The target is an Up-regulated in Daf-2 domain-containing protein from Aspergillus, possibly a single domain of it. Its binding site is a face of beta strands bordered by loops, and the binder is an 89-residue helical minibinder. All structures and effects on binding described here are computed estimates, untested by experiment.

Target sequence: MLIFLGKLNYPPYATNELFAVIFSNNMQQGEKVAVILQWTRDGAGQPKANSFAQGSVDKAVITSTGEKEIEFFYGDRETTYYWYKGTQSGSNLTLSMFNNKGEEVVKKIELLATYY

Starting binder sequence: SEEKFDKVVEAFEKLQGVRKKLDAKIAEYKAKGKSLKGLLDWLKDELKKVIDWAAKNIDKGAPIFKIVLIYANDILEFLKELIAEQEKN

Computed backbone of the complex, before any changes:
């Protein structure tokens, strides 16, 4: 199990809010992933909220430099969901976040690996 | 291990379950014209049950356990903000 922790900045919905990504194994294609987000607002000016959802790793490829390119998503068809693409290098995971229209809505989410 | 992952997932699923119950109670109380302040003790008790379960099933020294506590507190703060909003009206 690999755990990455960082902060989400996605105005106006999240300002320096908790972002956690949990991989069931070593970030291999087809493995389980869970995502925890906190929201400053839910997009309609509602009080603070949070999301927990599960998904899977859609793509995991080791580059010629030994970095891991990864793609995963979370959510369901009844709610807004997000898709993530990025690179893991050592303890660092850098992600871009995409909405269900394929638009990149957040760039350079920086996460650090932590122990269980 | 997948066992550890499943325990972590279960903790957050339990927190989601509490939030879903809270949302249902908020809707009921608003429909009946009841003060949402009456939900505080119930919510604190429900969150305590999940935290106690998590403390037995997740290493309390693990950073992810702090995330369980933060998530639980955010549910409580959500209700407090709604109470404050209701009291202005």

The binder starts with its first and third helices against the target. On the first, Phe5 lies among the target's Met1, Ile22, Phe23, Ser24, Lys32, Val33 and Ala34. On the third, Ile64 meets the target's Ile3, Ile22 and Tyr116, while Tyr71 covers its Ile36, Asn50, Ser51 and Phe52. Every change is made in the binder, and each mutant is compared with the working design, the best found up to that point.

Modeling Ser1 to Arg with Ile64 to Pro suggests poorer binding to the target. Position 1 is only marginally involved either way. Pro64 keeps the target's Ile3 and picks up Met1, but loses Ile22 and Tyr116. A short, rigid proline probably cannot fill the hydrophobic space that isoleucine occupies. The starting binder remains the working design.

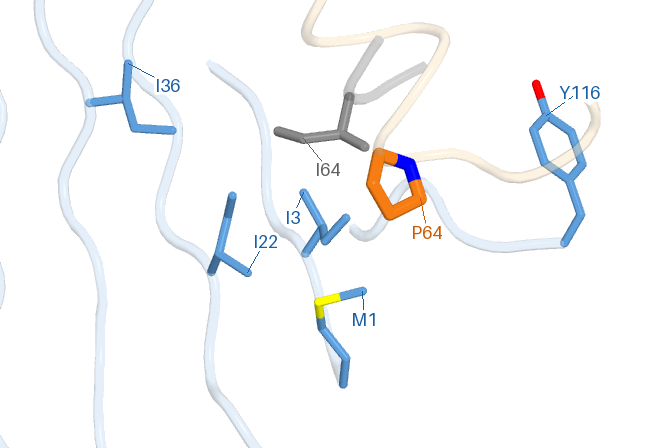
Ile64 to Pro near the target's Met1, Ile3, Ile22 and Tyr116, with the old side chain gray, the new one orange and target residues blue. Throughout, dashed lines are the polar contacts of just the one model drawn; the text counts only contacts that most of the models share.

If the binder takes on Gln16 to Trp and Tyr71 to Ser, its engagement with the target will likely be impaired. Trp16, on the first helix, rests against target Ser51 but gives up glutamine's hydrogen bond to the target's Phe52 backbone. Ser71 only grazes target Gln38 and Asn50, leaving bare the surface that the ring covered. Either loss could matter, and neither change is kept.

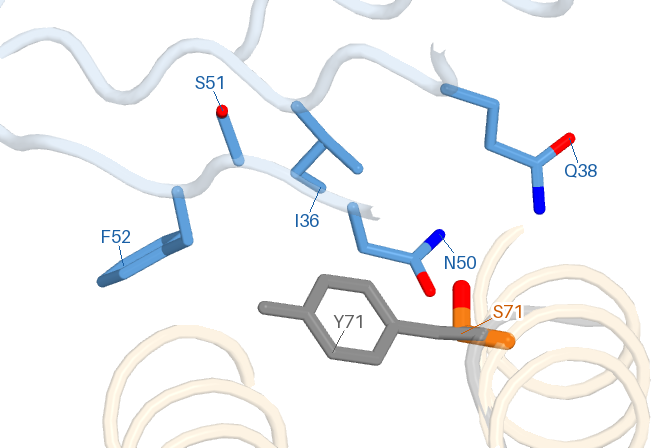
Tyr71 to Ser beside the target's Ile36, Asn50, Ser51 and Phe52.

Here Glu77 to Arg and Phe78 to Tyr are examined together, and predicted binding is enhanced. Both lie on the third helix. Glu77 has no lasting contact, whereas the longer arginine donates a hydrogen bond to the backbone of target Lys48. Tyr78 extends the ring's contact from target Pro47 to Lys48 and Ala49. A fuller hold on this loop plausibly explains the gain, and the mutant becomes the working design.

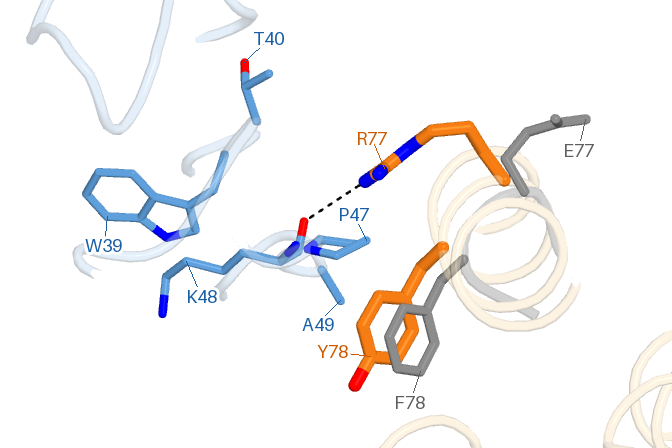
Phe78 to Tyr and Glu77 to Arg, with the target's Trp39, Thr40, Pro47, Lys48 and Ala49.

Combining Arg19 to Gln, Ala62 to Ser, Asp74 to Gly and Glu85 to Leu gives a binder that is likely tighter than the working design. Gln19 stays against target Ala49 and hydrogen-bonds to the Asn50 backbone, a bond that position 74 gives up on becoming glycine. Ser62, in a loop, keeps target Tyr116, and Leu85 brings a nonpolar surface to target Pro47.

Nearby, binder Arg77 forms a salt bridge with target Glu17, and the backbone of binder Ile70 bonds to target Gln38. Removing the aspartate may let the helix settle differently, but no single change can be credited. All four are carried forward.

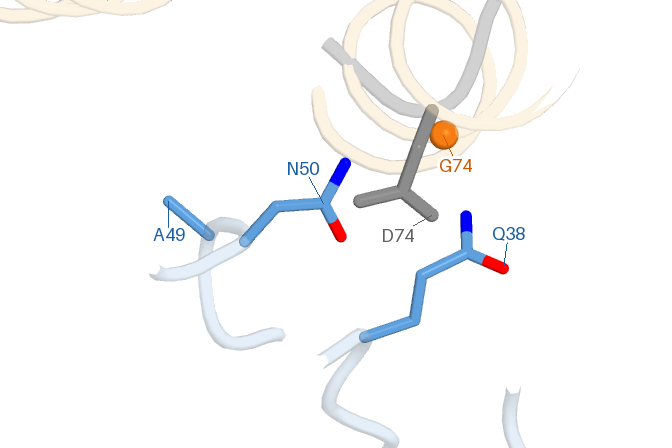
Asp74 to Gly beside the target's Gln38, Ala49 and Asn50.

Phe5 to Tyr with Gln16 to Ser likely leaves complex formation about the same. Tyr5 retains most of the phenylalanine's neighbors and adds hydrogen bonds to target Gln54 and the Ala34 backbone. However, Ser16 is too short to keep the bond to target Phe52, and binder Glu2 loses its salt bridge with target Lys32. Gains and losses may cancel, and the working design stands.

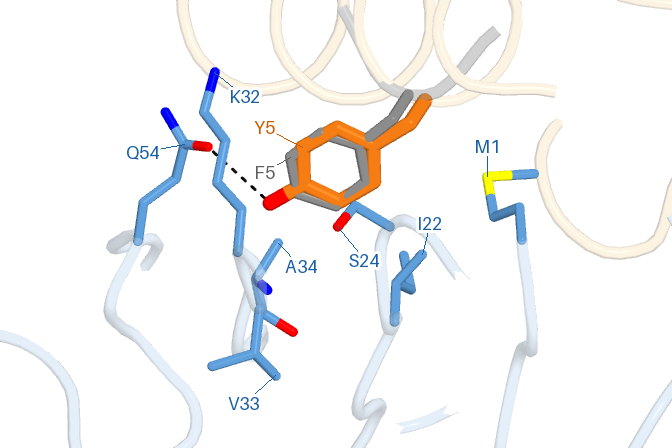
Phe5 to Tyr among the target's Met1, Ile22, Lys32, Ala34 and Gln54.

The mutant with Tyr71 to Phe and Tyr78 to Phe, set against the working design, is predicted to be a roughly equivalent binder. Both rings keep their neighbors, although the hydrogen bonds to target Asn50 from binder Gln19 and the position 71 backbone disappear. The hydroxyls appear dispensable, but with nothing gained the tyrosines stay.

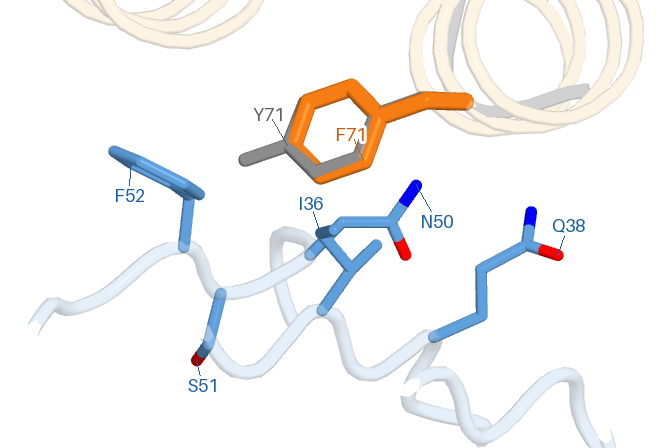
Tyr71 to Phe against the target's Ile36, Asn50, Ser51 and Phe52.

Modeling Lys20 to Ala with Ile67 to Val suggests essentially unchanged binding. Position 20 has no persistent target contact in either form. On the third helix, the shorter Val67 only brushes the target's Leu5 and Ile36, which isoleucine meets directly. Close contact here seems to contribute little, and the working design is retained.

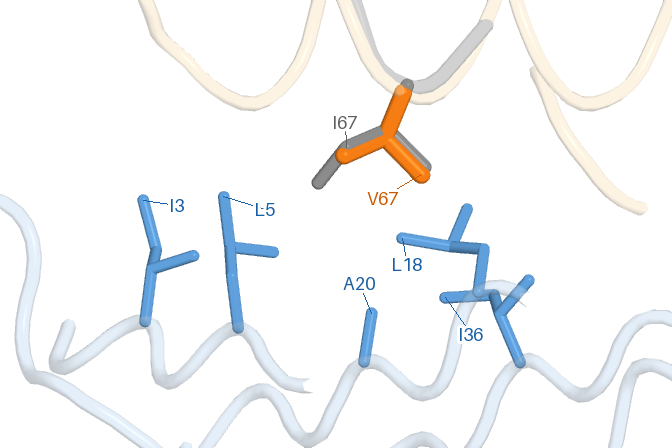
Ile67 to Val facing the target's Leu5, Leu18, Ala20 and Ile36.

With Phe5 to Met, Phe12 to Leu, Ser62 to His and Glu81 to Gln, engagement with the target will likely be impaired. Met5 loses target Phe23, and neutral Gln81 cannot keep glutamate's salt bridge with target Arg41. Leu12 still meets target Ile36 and Phe52, and His62 still meets Tyr116. Trading two flat rings for aliphatic chains may loosen the first helix, though the lost charge pair could also contribute. The mutant is dropped.

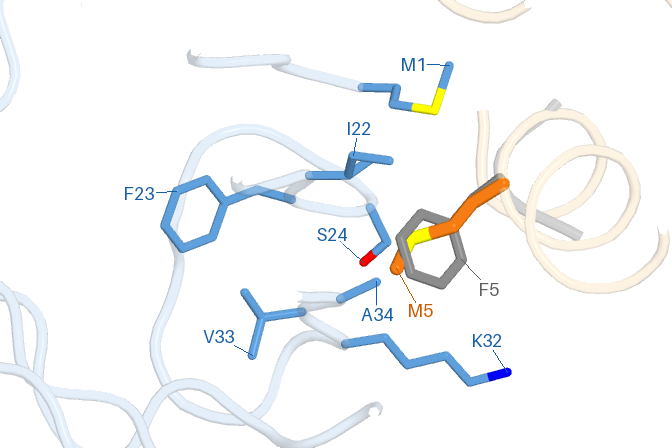
Phe5 to Met among the target's Met1, Ile22, Phe23, Lys32 and Ala34.

Next come Glu2 to Leu, Phe5 to Asn, Ile64 to Tyr and Tyr71 to Asn, and modeled binding is greatly diminished. Leu2 abandons the salt bridge with target Lys32, and Asn5 retains only target Met1. Tyr64 hydrogen-bonds to that methionine's backbone but leaves target Ile22 and Tyr116, while Asn71 scarcely reaches the target. Losing hydrophobic cover on both helices probably accounts for the size of the drop. None of these changes is kept.

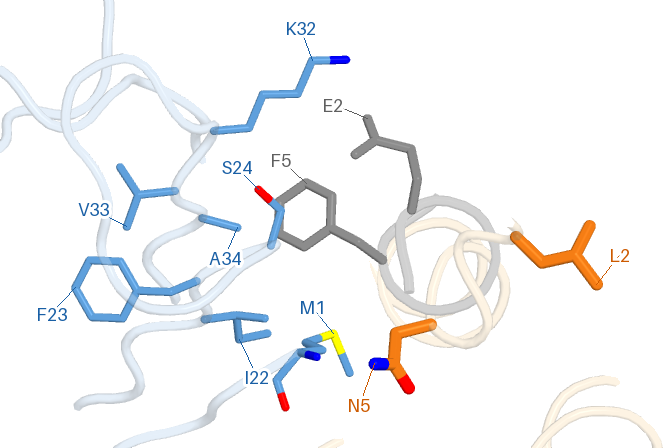
Phe5 to Asn and Glu2 to Leu, with the target's Met1, Ile22, Lys32 and Ala34.

Combining Ser1 to Leu, Phe5 to Ser, Ile67 to Trp and Glu81 to Thr gives a binder that is likely much looser than the working design. Leu1 finds no stable partner, and Ser5 touches only target Met1. Bulky Trp67 leaves target Ile36 for Gly6, Lys7 and Leu18, and the salt bridges to target Lys32 and Arg41 both vanish. An emptied site beneath position 5 and extra bulk at 67 may together unseat the binder, and the mutant is set aside.

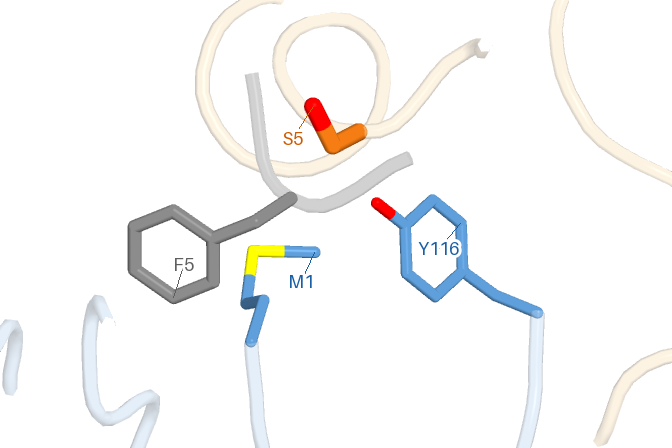
Phe5 to Ser near the target's Met1 and Tyr116, with the old binder laid onto the new pose.

The set of Glu13 to Gln, Pro63 to Tyr, Ile64 to Arg and Gly74 to Ala likely disfavors complex formation. Position 13 remains peripheral, Tyr63 adds target Leu5, and Ala74 meets target Gln38. Arg64, however, loses target Ile22 and Tyr116, and binder Lys4 and Ser62 also part from that tyrosine. A charged side chain seems ill suited to this hydrophobic patch. The working design is unchanged.

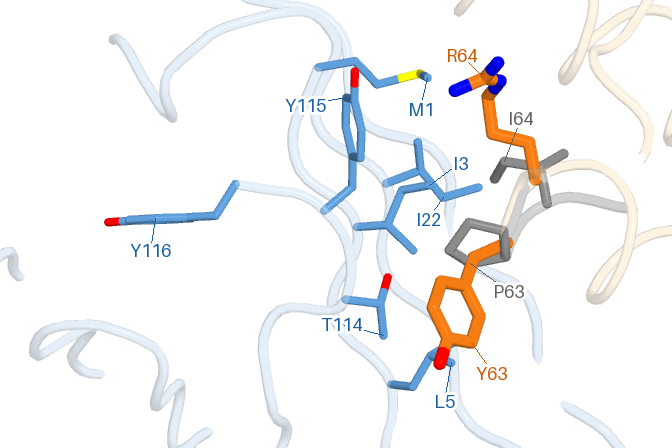
Ile64 to Arg and Pro63 to Tyr near the target's Ile3, Leu5, Ile22, Thr114 and Tyr116.

Set against the working design, the mutant with Ile70 to Val and Leu82 to Asn is expected to bind about equally. Val70 preserves the contact with target Leu18 and the backbone bond to target Gln38. Asn82 largely withdraws from target Pro47, and the bonds from binder Gln19 and Tyr71 to target Asn50 lapse. These contacts appear to matter little, but the mutant offers no reason to switch.

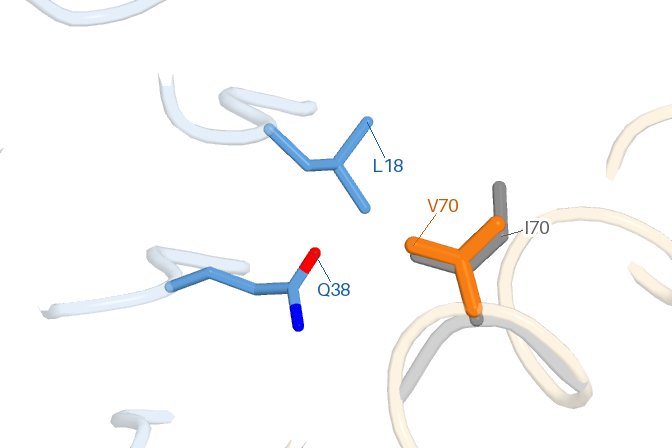
Ile70 to Val beside the target's Leu18 and Gln38.

Modeling Phe5 to Gln with Pro63 to Asp suggests poorer binding. Asp63, at the start of the third helix, adds a hydrogen bond to target Thr114. Gln5 keeps only target Met1 and Ser24, while binder Glu2 loses target Lys32 and binder Ile64 loses target Ile22. The new bond apparently cannot offset the missing ring, and the pair is rejected.

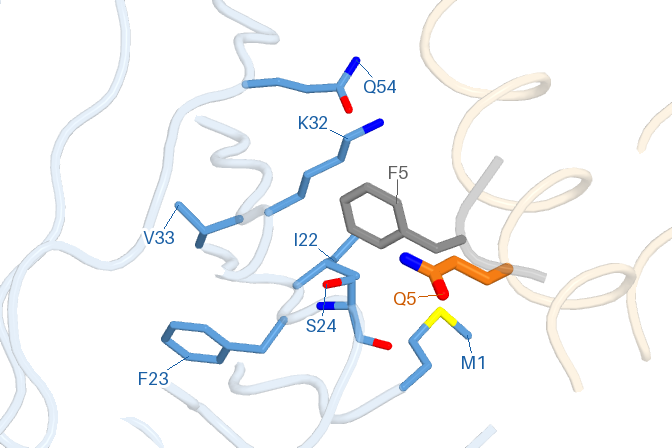
Phe5 to Gln with the target's Met1, Ile22, Ser24 and Lys32.

If the binder takes on Ser62 to Ala, Lys66 to Arg, Arg77 to Glu and Leu85 to Glu, its engagement will likely be impaired. Ala62 and Glu85 keep their target partners, Tyr116 and Pro47, and position 66 stays off the interface. Glu77 forfeits arginine's salt bridge with target Glu17 and its hydrogen bond to the target's Trp39 backbone. This charge reversal is the most plausible cause, and the working design stays.

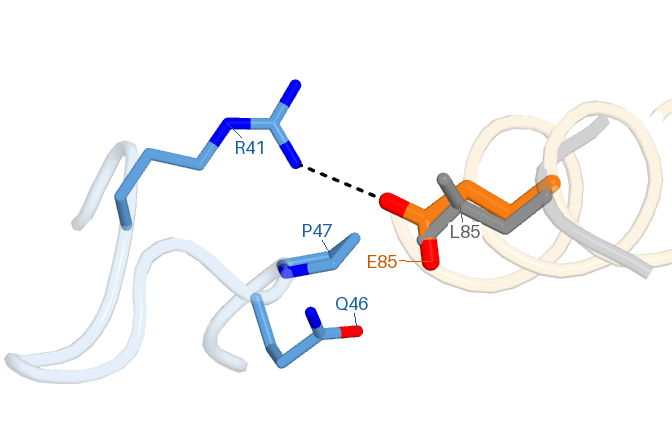
Leu85 to Glu near the target's Arg41, Gln46 and Pro47.

Here Ile70 to Lys and Tyr71 to Met are examined, and predicted binding is largely unaffected. Lys70 keeps target Leu18 and the backbone bond to Gln38, despite placing its positive charge near target Lys7. Met71 loses target Ser51 and Phe52 but still covers Ile36 and Asn50, which suggests that a sizeable nonpolar chain can stand in for the ring. The mutant is not adopted.

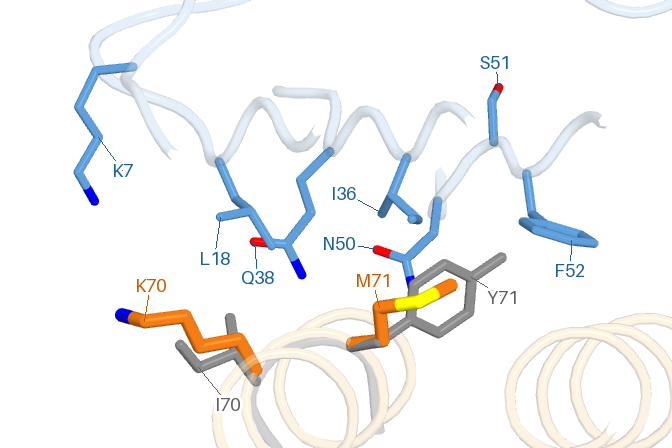
Tyr71 to Met and Ile70 to Lys, with the target's Lys7, Leu18, Ile36, Asn50 and Phe52.

Pairing Phe5 to Val with Ile64 to Leu gives a binder that is likely looser than the working design. Val5 reaches only target Met1 and Ser24, and Leu64 keeps target Ile3 and Tyr116 but misses Ile22. Both replacements are hydrophobic, so size and shape seem to count as well. The original residues remain.

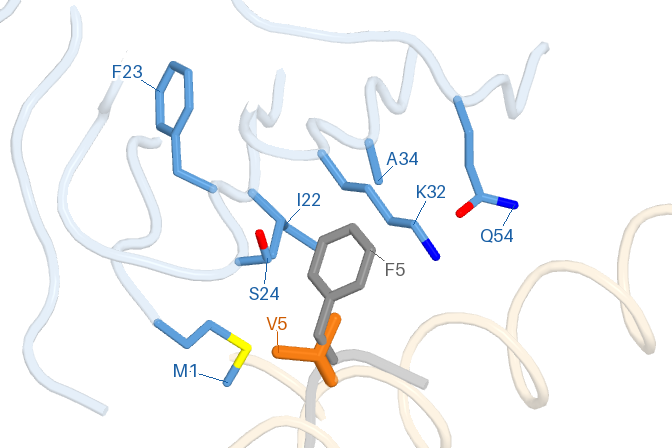
Phe5 to Val with the target's Met1, Ile22, Ser24 and Ala34.

Together, Glu2 to Ala, Phe5 to Lys, Ile70 to Tyr and Glu81 to Tyr likely disfavor complex formation strongly. Ala2 and Tyr81 eliminate the salt bridges to target Lys32 and Arg41, and Lys5 holds only target Met1 and Ser24. Tyr70 adds contact with target Gln38, which seems little compensation for losing both acids and the ring. The mutant is discarded.

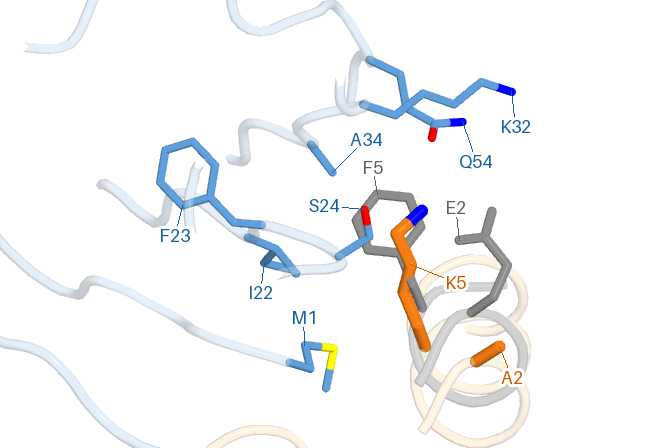
Phe5 to Lys and Glu2 to Ala near the target's Met1, Ile22, Ser24 and Lys32.

The mutant with Gln19 to Arg, Ser62 to Ala, Arg77 to Glu and Tyr78 to Phe is predicted to be a weaker binder than the working design. Arg19 hydrogen-bonds to the target backbone at Ala49 instead of Asn50, and Ala62 and Phe78 keep their neighbors. Glu77 again has no partner, and binder Ile70 loses target Leu18 and Gln38. Suspicion falls on position 77, although both of its reversals come with Ser62 to Ala. These changes are not kept.

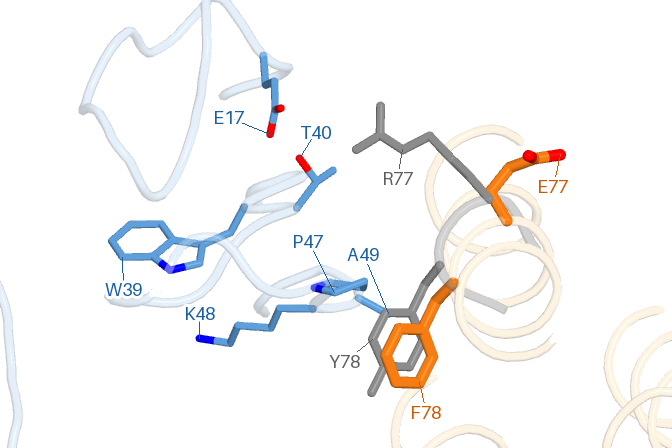
Tyr78 to Phe and Arg77 to Glu, with the target's Glu17, Trp39, Pro47, Lys48 and Ala49.

The best design overall carries Arg19 to Gln, Ala62 to Ser, Asp74 to Gly, Glu77 to Arg, Phe78 to Tyr and Glu85 to Leu. It is predicted to bind far better than the starting binder, and its interface is modeled with confidence.

Final binder sequence: SEEKFDKVVEAFEKLQGVQKKLDAKIAEYKAKGKSLKGLLDWLKDELKKVIDWAAKNIDKGSPIFKIVLIYANGILRYLKELIALQEKN

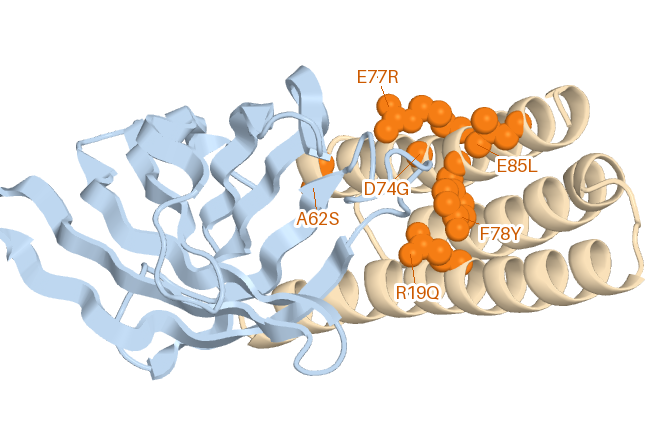
The whole final complex, with the target pale blue, the binder pale orange and the side chains that differ from the start as orange spheres.

Against this target, the predictions favor hydrophobic cover of the strands, flanked by complementary charges. Binder position 5 is best served by phenylalanine or tyrosine, reaching the target's Ile22, Phe23 and Ala34. Position 64 favors isoleucine, since every replacement tried loses target Ile22. Position 71 accepts tyrosine, phenylalanine or methionine over target Ile36. Around this core, the models favor arginine at 77 toward target Glu17, glutamates at 2 and 81 toward target Lys32 and Arg41, and a ring at 78 against the target's Pro47 loop. Positions 20, 70 and 82 look more forgiving.

The predictions argue against non-aromatic residues at 5, small polar ones at 71, reshaping 64 and placing an acid at 77. Because changes are always tested in combination, these preferences are inferences, best supported where the same pattern recurs across several mutants.